Biochemist: The target is the regulatory protein RecX from Bacillota, possibly a single domain of it: MNDEARQRALKILERRDVSRKMLLDKLTEKGISNTDAEEVADWLCGLGVVNDERFAGLVVRHYAAKGYGKRRICDELYRRGIDRELWDAALEELPETDDTVDRLLGAKLRGDVSPEGLQRAQGYLLRRGYSWDEIRAATERYLSGKDTP

The starting design is a 65-residue minibinder: DDDDDESDEDDIELVAMSRSISSPAARRAKAALLELIRLQLEAPNGLVTPSELEAARERYRRATQ

Computed backbone of the complex, before any changes:
Amino acid sequence: MNDEARQRALKILERRDVSRKMLLDKLTEKGISNTDAEEVADWLCGLGVVNDERFAGLVVRHYAAKGYGKRRICDELYRRGIDRELWDAALEELPETDDTVDRLLGAKLRGDVSPEGLQRAQGYLLRRGYSWDEIRAATERYLSGKDTP
Amino acid sequence: DDDDDESDEDDIELVAMSRSISSPAARRAKAALLELIRLQLEAPNGLVTPSELEAARERYRRATQ
Repeated sequence: MNDEARQRALKILERRDVSRKMLLDKLTEKGISNTDAEEVADWLCGLGVVNDERFAGLVVRHYAAKGYGKRRICDELYRRGIDRELWDAALEELPETDDTVDRLLGAKLRGDVSPEGLQRAQGYLLRRGYSWDEIRAATERYLSGKDTP
Repeated sequence: DDDDDESDEDDIELVAMSRSISSPAARRAKAALLELIRLQLEAPNGLVTPSELEAARERYRRATQ
């Protein structure tokens, strides 16, 4: 097994967690052959240092805390090469989103409930990965709450 | 970037993610595991005694309890 590839992989892992795909990409980016990178990644997966199930949980918790919705979180899981069969278990860690969606909607509207203001704010939430059902429910809560402090 | 500065936005985000959601216990367990792996790599070369390797195994075992 390529010693440079092993040492580089350990250096990467000392700094942060990565998915298997991210490790492969980082090693090949540094000039390690695909074969050597796969051999090292399989070795570290077997030792448990690289673990896509654990990493998926980190992704979900991190992006949920930054106020992203499920669709955006799934995009991040996809981009990092996490097998689809691992997504459901990771996504069970998503917290309830109503308070976050309400806060983001209110911040974006800033009191502008014109059709144009609503469209802008709802488009923003859609791009952050919230479902239309979530956005519509938050909009209804916001408009009902306008008459009460 | 002589320090393998992987300074793209994803790398910065991942470092922050690992730090913000890792407990001190989780960080100790990872460090112990990486040390054990390093010693296992050097053992065939005669650079690590069986006693040193077993001590590293025990440290990892304790870190995961």

How does it sit?

Structural biologist: All structures and changes in binding here are computed, not measured. The binder's second helix lays Leu14, Met17 and Ile21 across a patch including target Met22, Phe55 and Leu58. Its third helix sets Leu34, Ile37 and Leu41 against another around target Leu13, Trp43 and Leu47. Acidic binder residues pair with the target's arginines and lysines.

Biochemist: What does M17I do?

Structural biologist: It ranks about level with the start, which stays the running best. Methionine lies against target Phe55, Leu58, Val59 and His62, but the isoleucine variant cannot be placed reliably enough to compare contacts.

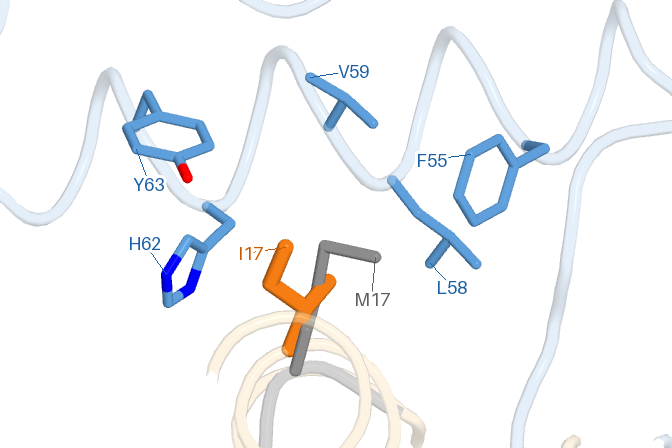
M17I, with the old side chain gray, the new one orange, and target Phe55, Leu58, Val59 and His62 blue. The close-ups each come from a single predicted structure, whose polar contacts are dashed; the text follows the consensus of the predictions, so the two can differ.

Biochemist: And I21S?

Structural biologist: It ranks far higher and becomes the running best. Serine keeps isoleucine's contact with target Leu58, while hydrogen bonding through its own backbone to target Arg61 and reaching the backbone of target His62. A small polar residue probably lets this helix settle closer.

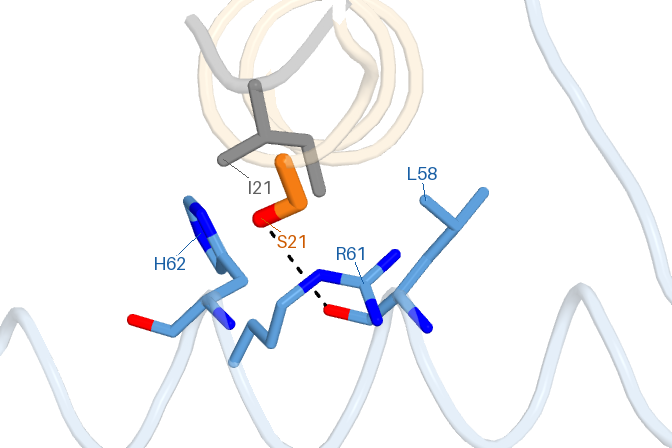
I21S beside target Leu58, Arg61 and His62.

Biochemist: What about E6D, in the first helix?

Structural biologist: The rank barely moves, so glutamate stays. Neither acid holds a lasting contact with the target.

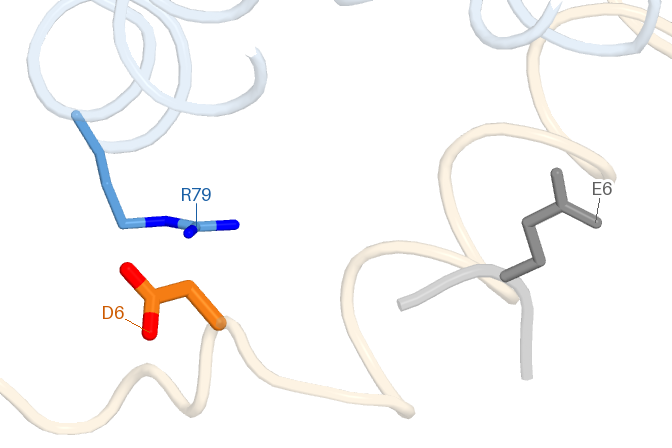
E6D near target Arg79, with the old binder overlaid on the new pose.

Biochemist: How does S21E/K30N/R38W fare?

Structural biologist: It ranks far lower and is dropped. It replaces binder Ser21, along with Lys30, which pairs with target Asp17 and hydrogen bonds to the target backbone, and Arg38, which pairs with target Glu14. Losing these polar links could explain the fall, but the new pose is uncertain and no substitution can be blamed alone.

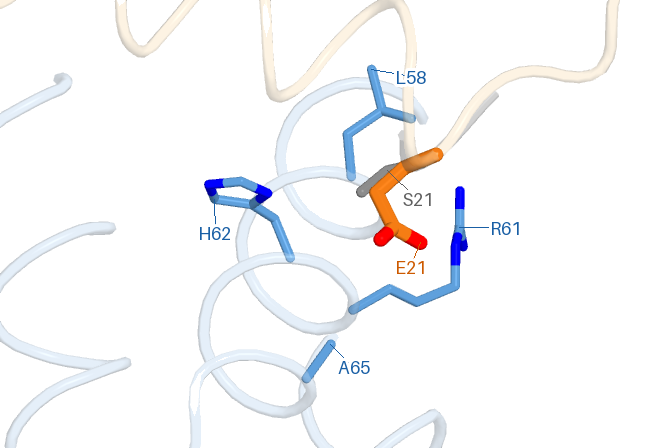
S21E with target Leu58, Arg61, His62 and Ala65.

Biochemist: Does D3E change anything?

Structural biologist: It ranks much the same and is not kept. Long or short, this first-helix acid finds no steady partner.

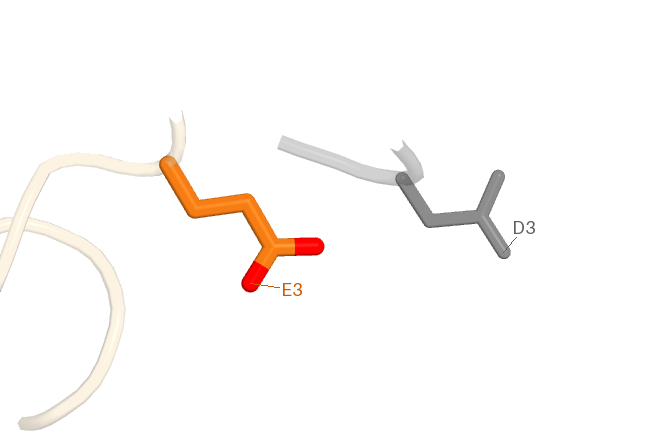
D3E, with the old binder overlaid on the new pose and no target residue close enough to draw.

Biochemist: And I37F, in the third helix?

Structural biologist: That ranks far lower, so isoleucine remains, nestled against target Leu10, Trp43 and Leu47. The ring may be too bulky for that site, though there is no trustworthy pose to confirm it.

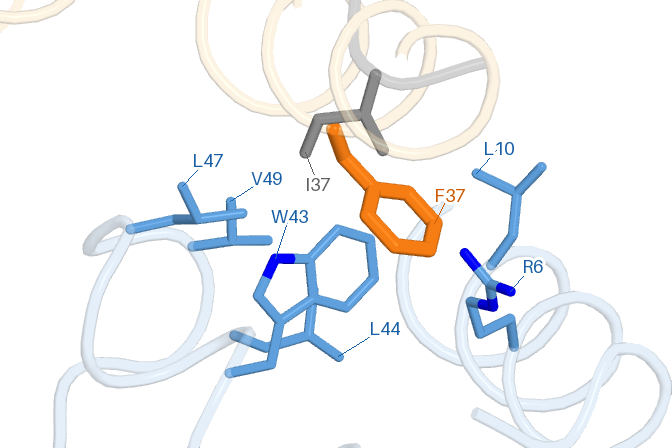
I37F among target Leu10, Trp43, Leu44 and Leu47.

Biochemist: What happens with L14E?

Structural biologist: The rank is about unchanged, and leucine stays. Leucine touches target Met22 and Phe55, whereas glutamate touches target Arg16 and Met22 and forms a salt bridge with Arg80. Binder Asp10 loses its own bridge to that arginine, so gains and losses may cancel.

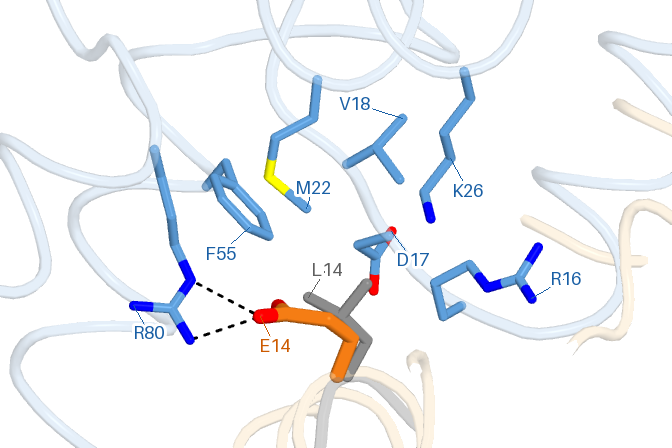
L14E with target Arg16, Met22, Phe55 and Arg80.

Biochemist: How about D5E/D10F/M17E?

Structural biologist: The set ranks far lower and is discarded. Binder Glu17 gains a salt bridge to target Arg80 but gives up methionine's contacts with target Phe55, Leu58 and Val59. Binder Phe10 merely leans on target Arg79, where aspartate paired with both Arg79 and Arg80, and position 5 loses a glancing contact. Both the hydrophobic and the ionic losses are plausible causes.

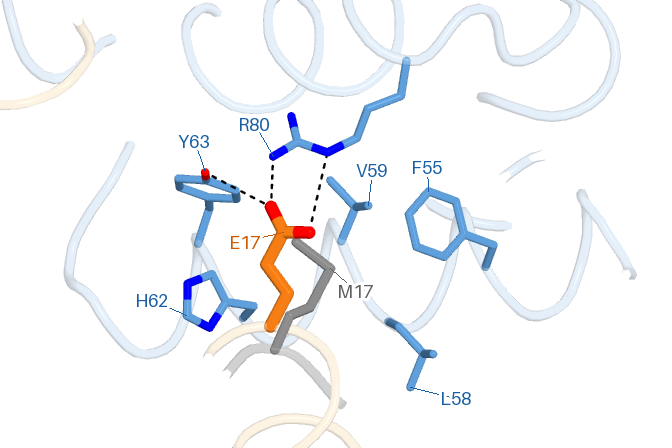
M17E with target Phe55, Leu58, Val59, His62 and Arg80.

Biochemist: What does I37L give?

Structural biologist: A higher rank, and a new running best. Leucine meets the same target Leu10, Trp43 and Leu47. Nearby, binder Lys30 gains target Leu13, binder Leu41 trades target Trp43 for Gln7, and binder Leu34 loses target Val49. Given phenylalanine's result, shape seems to matter here more than added bulk.

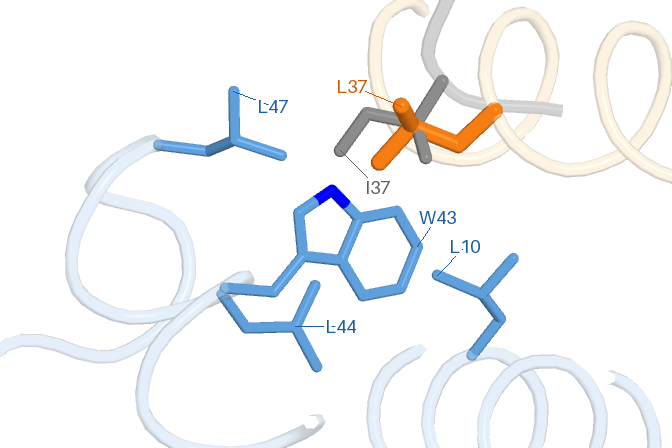
I37L among target Leu10, Trp43, Leu44 and Leu47.

Biochemist: And N45K?

Structural biologist: It ranks alongside the running best and is left out. Asparagine has no stable contact, and lysine only grazes target Asp3.

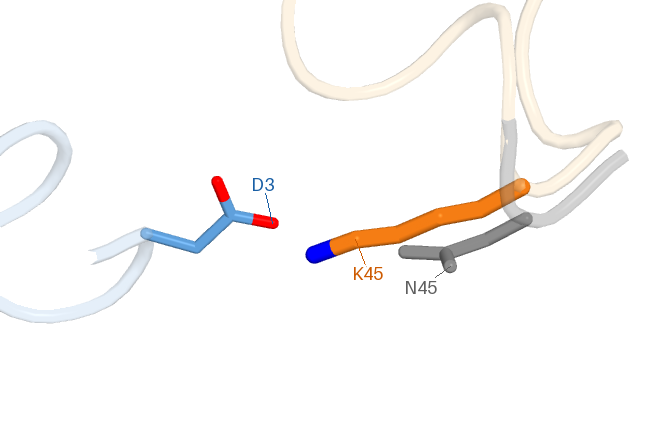
N45K near target Asp3.

Biochemist: How does S21L compare?

Structural biologist: It ranks lower, so serine stays. Leucine rests against target Leu58 and Arg61, but the backbone hydrogen bond to Arg61 disappears, as do hydrogen bonds from binder Ser18 and Lys30. Like the original isoleucine, a larger hydrophobic side chain may hinder close seating.

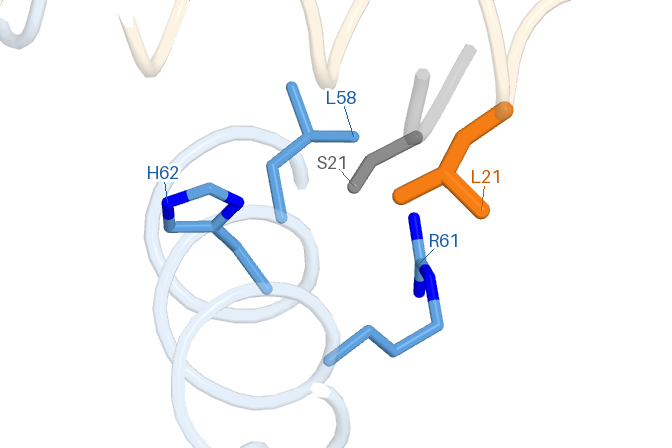
S21L beside target Leu58, Arg61 and His62.

Biochemist: What about R38L?

Structural biologist: This trial ranks lower, and arginine is retained. In the running best it only brushes target Leu10, while leucine lies against target Gln7, Leu10 and Glu14. The contacts do not explain the drop.

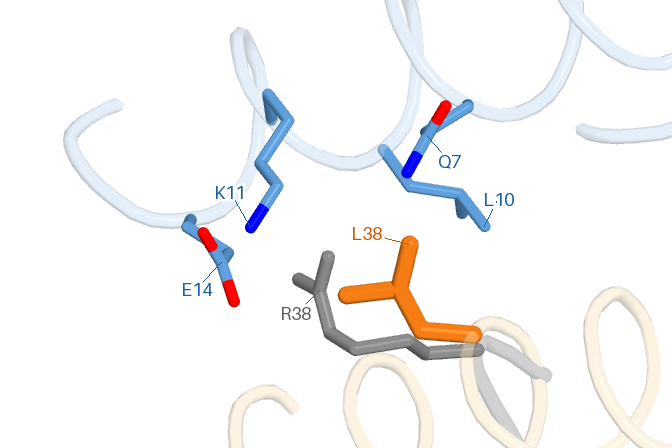
R38L with target Gln7, Leu10, Lys11 and Glu14.

Biochemist: And E9P/D11F/E58Q together?

Structural biologist: They rank higher, and all three enter the running best. Binder Asp11 forms salt bridges with target Arg16 and Lys26; phenylalanine instead lies along target Arg15 and Arg16, and aromatic rings often sit well against arginine. Positions 9 and 58 make no steady contact before or after. That suggests binder Phe11 as the cause, but the trial does not isolate it.

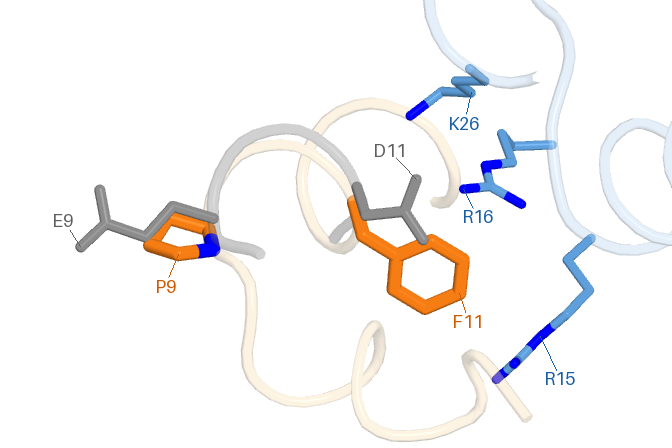
E9P/D11F with target Arg15, Arg16 and Lys26.

Biochemist: What does M17I do on this background?

Structural biologist: Again the rank holds about steady, and methionine stays. Isoleucine keeps target Leu58, Val59 and His62 and exchanges Phe55 for Tyr63, so the patch apparently accepts either hydrophobic shape.

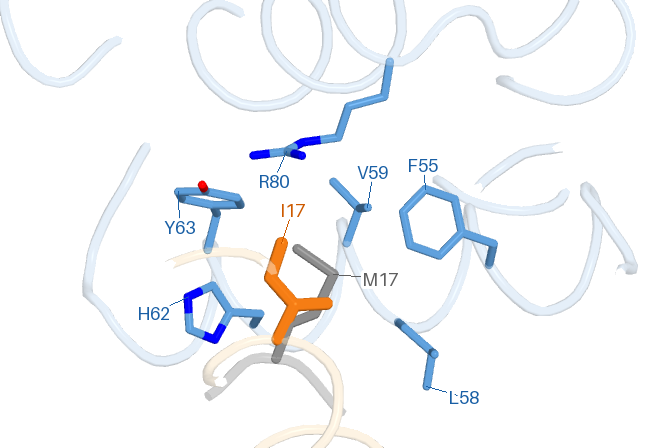
M17I with target Phe55, Leu58, Val59, His62 and Tyr63.

Biochemist: How does D10E/F11D/S22P fare?

Structural biologist: It ranks lower and is set aside. Binder Glu10 keeps the salt bridge to target Arg80 but not Arg79. Binder Asp11 pairs with target Lys26 in place of the ring's arginine contacts, and Pro22, in a binder loop, loses serine's faint touch on target Asp17 and Leu58. Hydrogen bonds from binder Ser18 and Ser20 also go. This fits a benefit from phenylalanine without proving it.

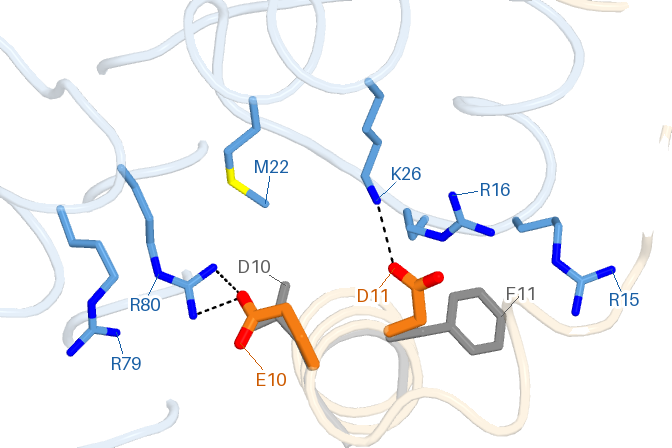
D10E/F11D with target Arg15, Arg16, Lys26, Arg79 and Arg80.

Biochemist: And D2N?

Structural biologist: There is no real change in rank, so aspartate stays. It skims target Arg8 and Lys30, and asparagine skims only the lysine.

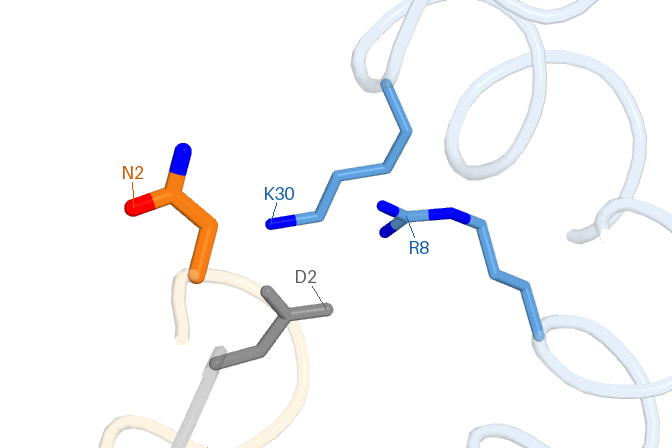
D2N near target Arg8 and Lys30.

Biochemist: What about L41I?

Structural biologist: It ranks about equal and is not adopted. Both side chains meet target Arg6 and Gln7, and isoleucine's added contact with target Asp3 brings no evident benefit.

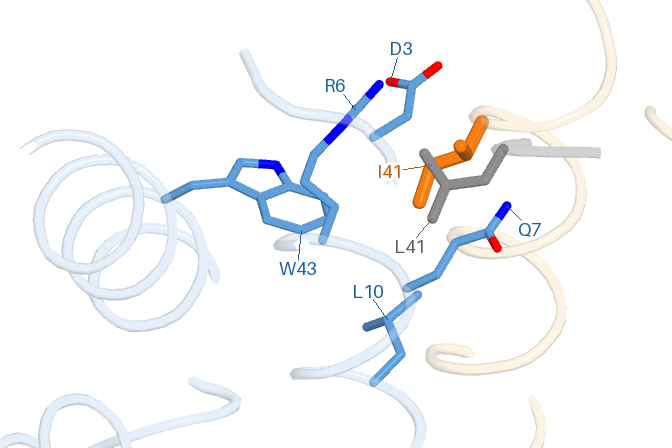
L41I with target Asp3, Arg6 and Gln7.

Biochemist: Which design is best overall?

Structural biologist: The one carrying E9P/D11F/I21S/I37L/E58Q, which ranks far higher than the start and has a confidently predicted interface: DDDDDESDPDFIELVAMSRSSSSPAARRAKAALLELLRLQLEAPNGLVTPSELEAARQRYRRATQ

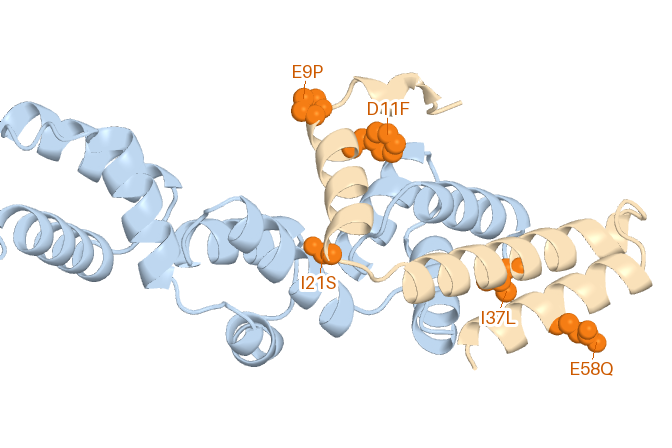
The final complex, with the target pale blue, the binder pale orange and side chains that differ from the start as orange spheres.

Biochemist: So what does this target want from a binder?

Structural biologist: The predictions favor two helices covering hydrophobic patches, with polar links around them. Binder position 17 suits methionine or isoleucine against target Leu58 and Val59. Position 37 does best with leucine against target Leu10, Trp43 and Leu47, flanked by binder Leu34 and Leu41. Position 21 favors a small serine, with hydrogen bonds to target Arg61 and His62, while position 14 tolerates leucine or glutamate.

The favored design also keeps binder Asp10 against target Arg79 and Arg80, binder Glu13 against target Lys66, and binder Lys30 against target Asp17, and lays binder Phe11 along target Arg15 and Arg16, though none of these is tested alone. The predictions disfavor phenylalanine at 37, larger hydrophobic residues at 21, leucine at 38 and, less certainly, an acid at 17. Conservative substitutions near the binder's amino terminus make little difference.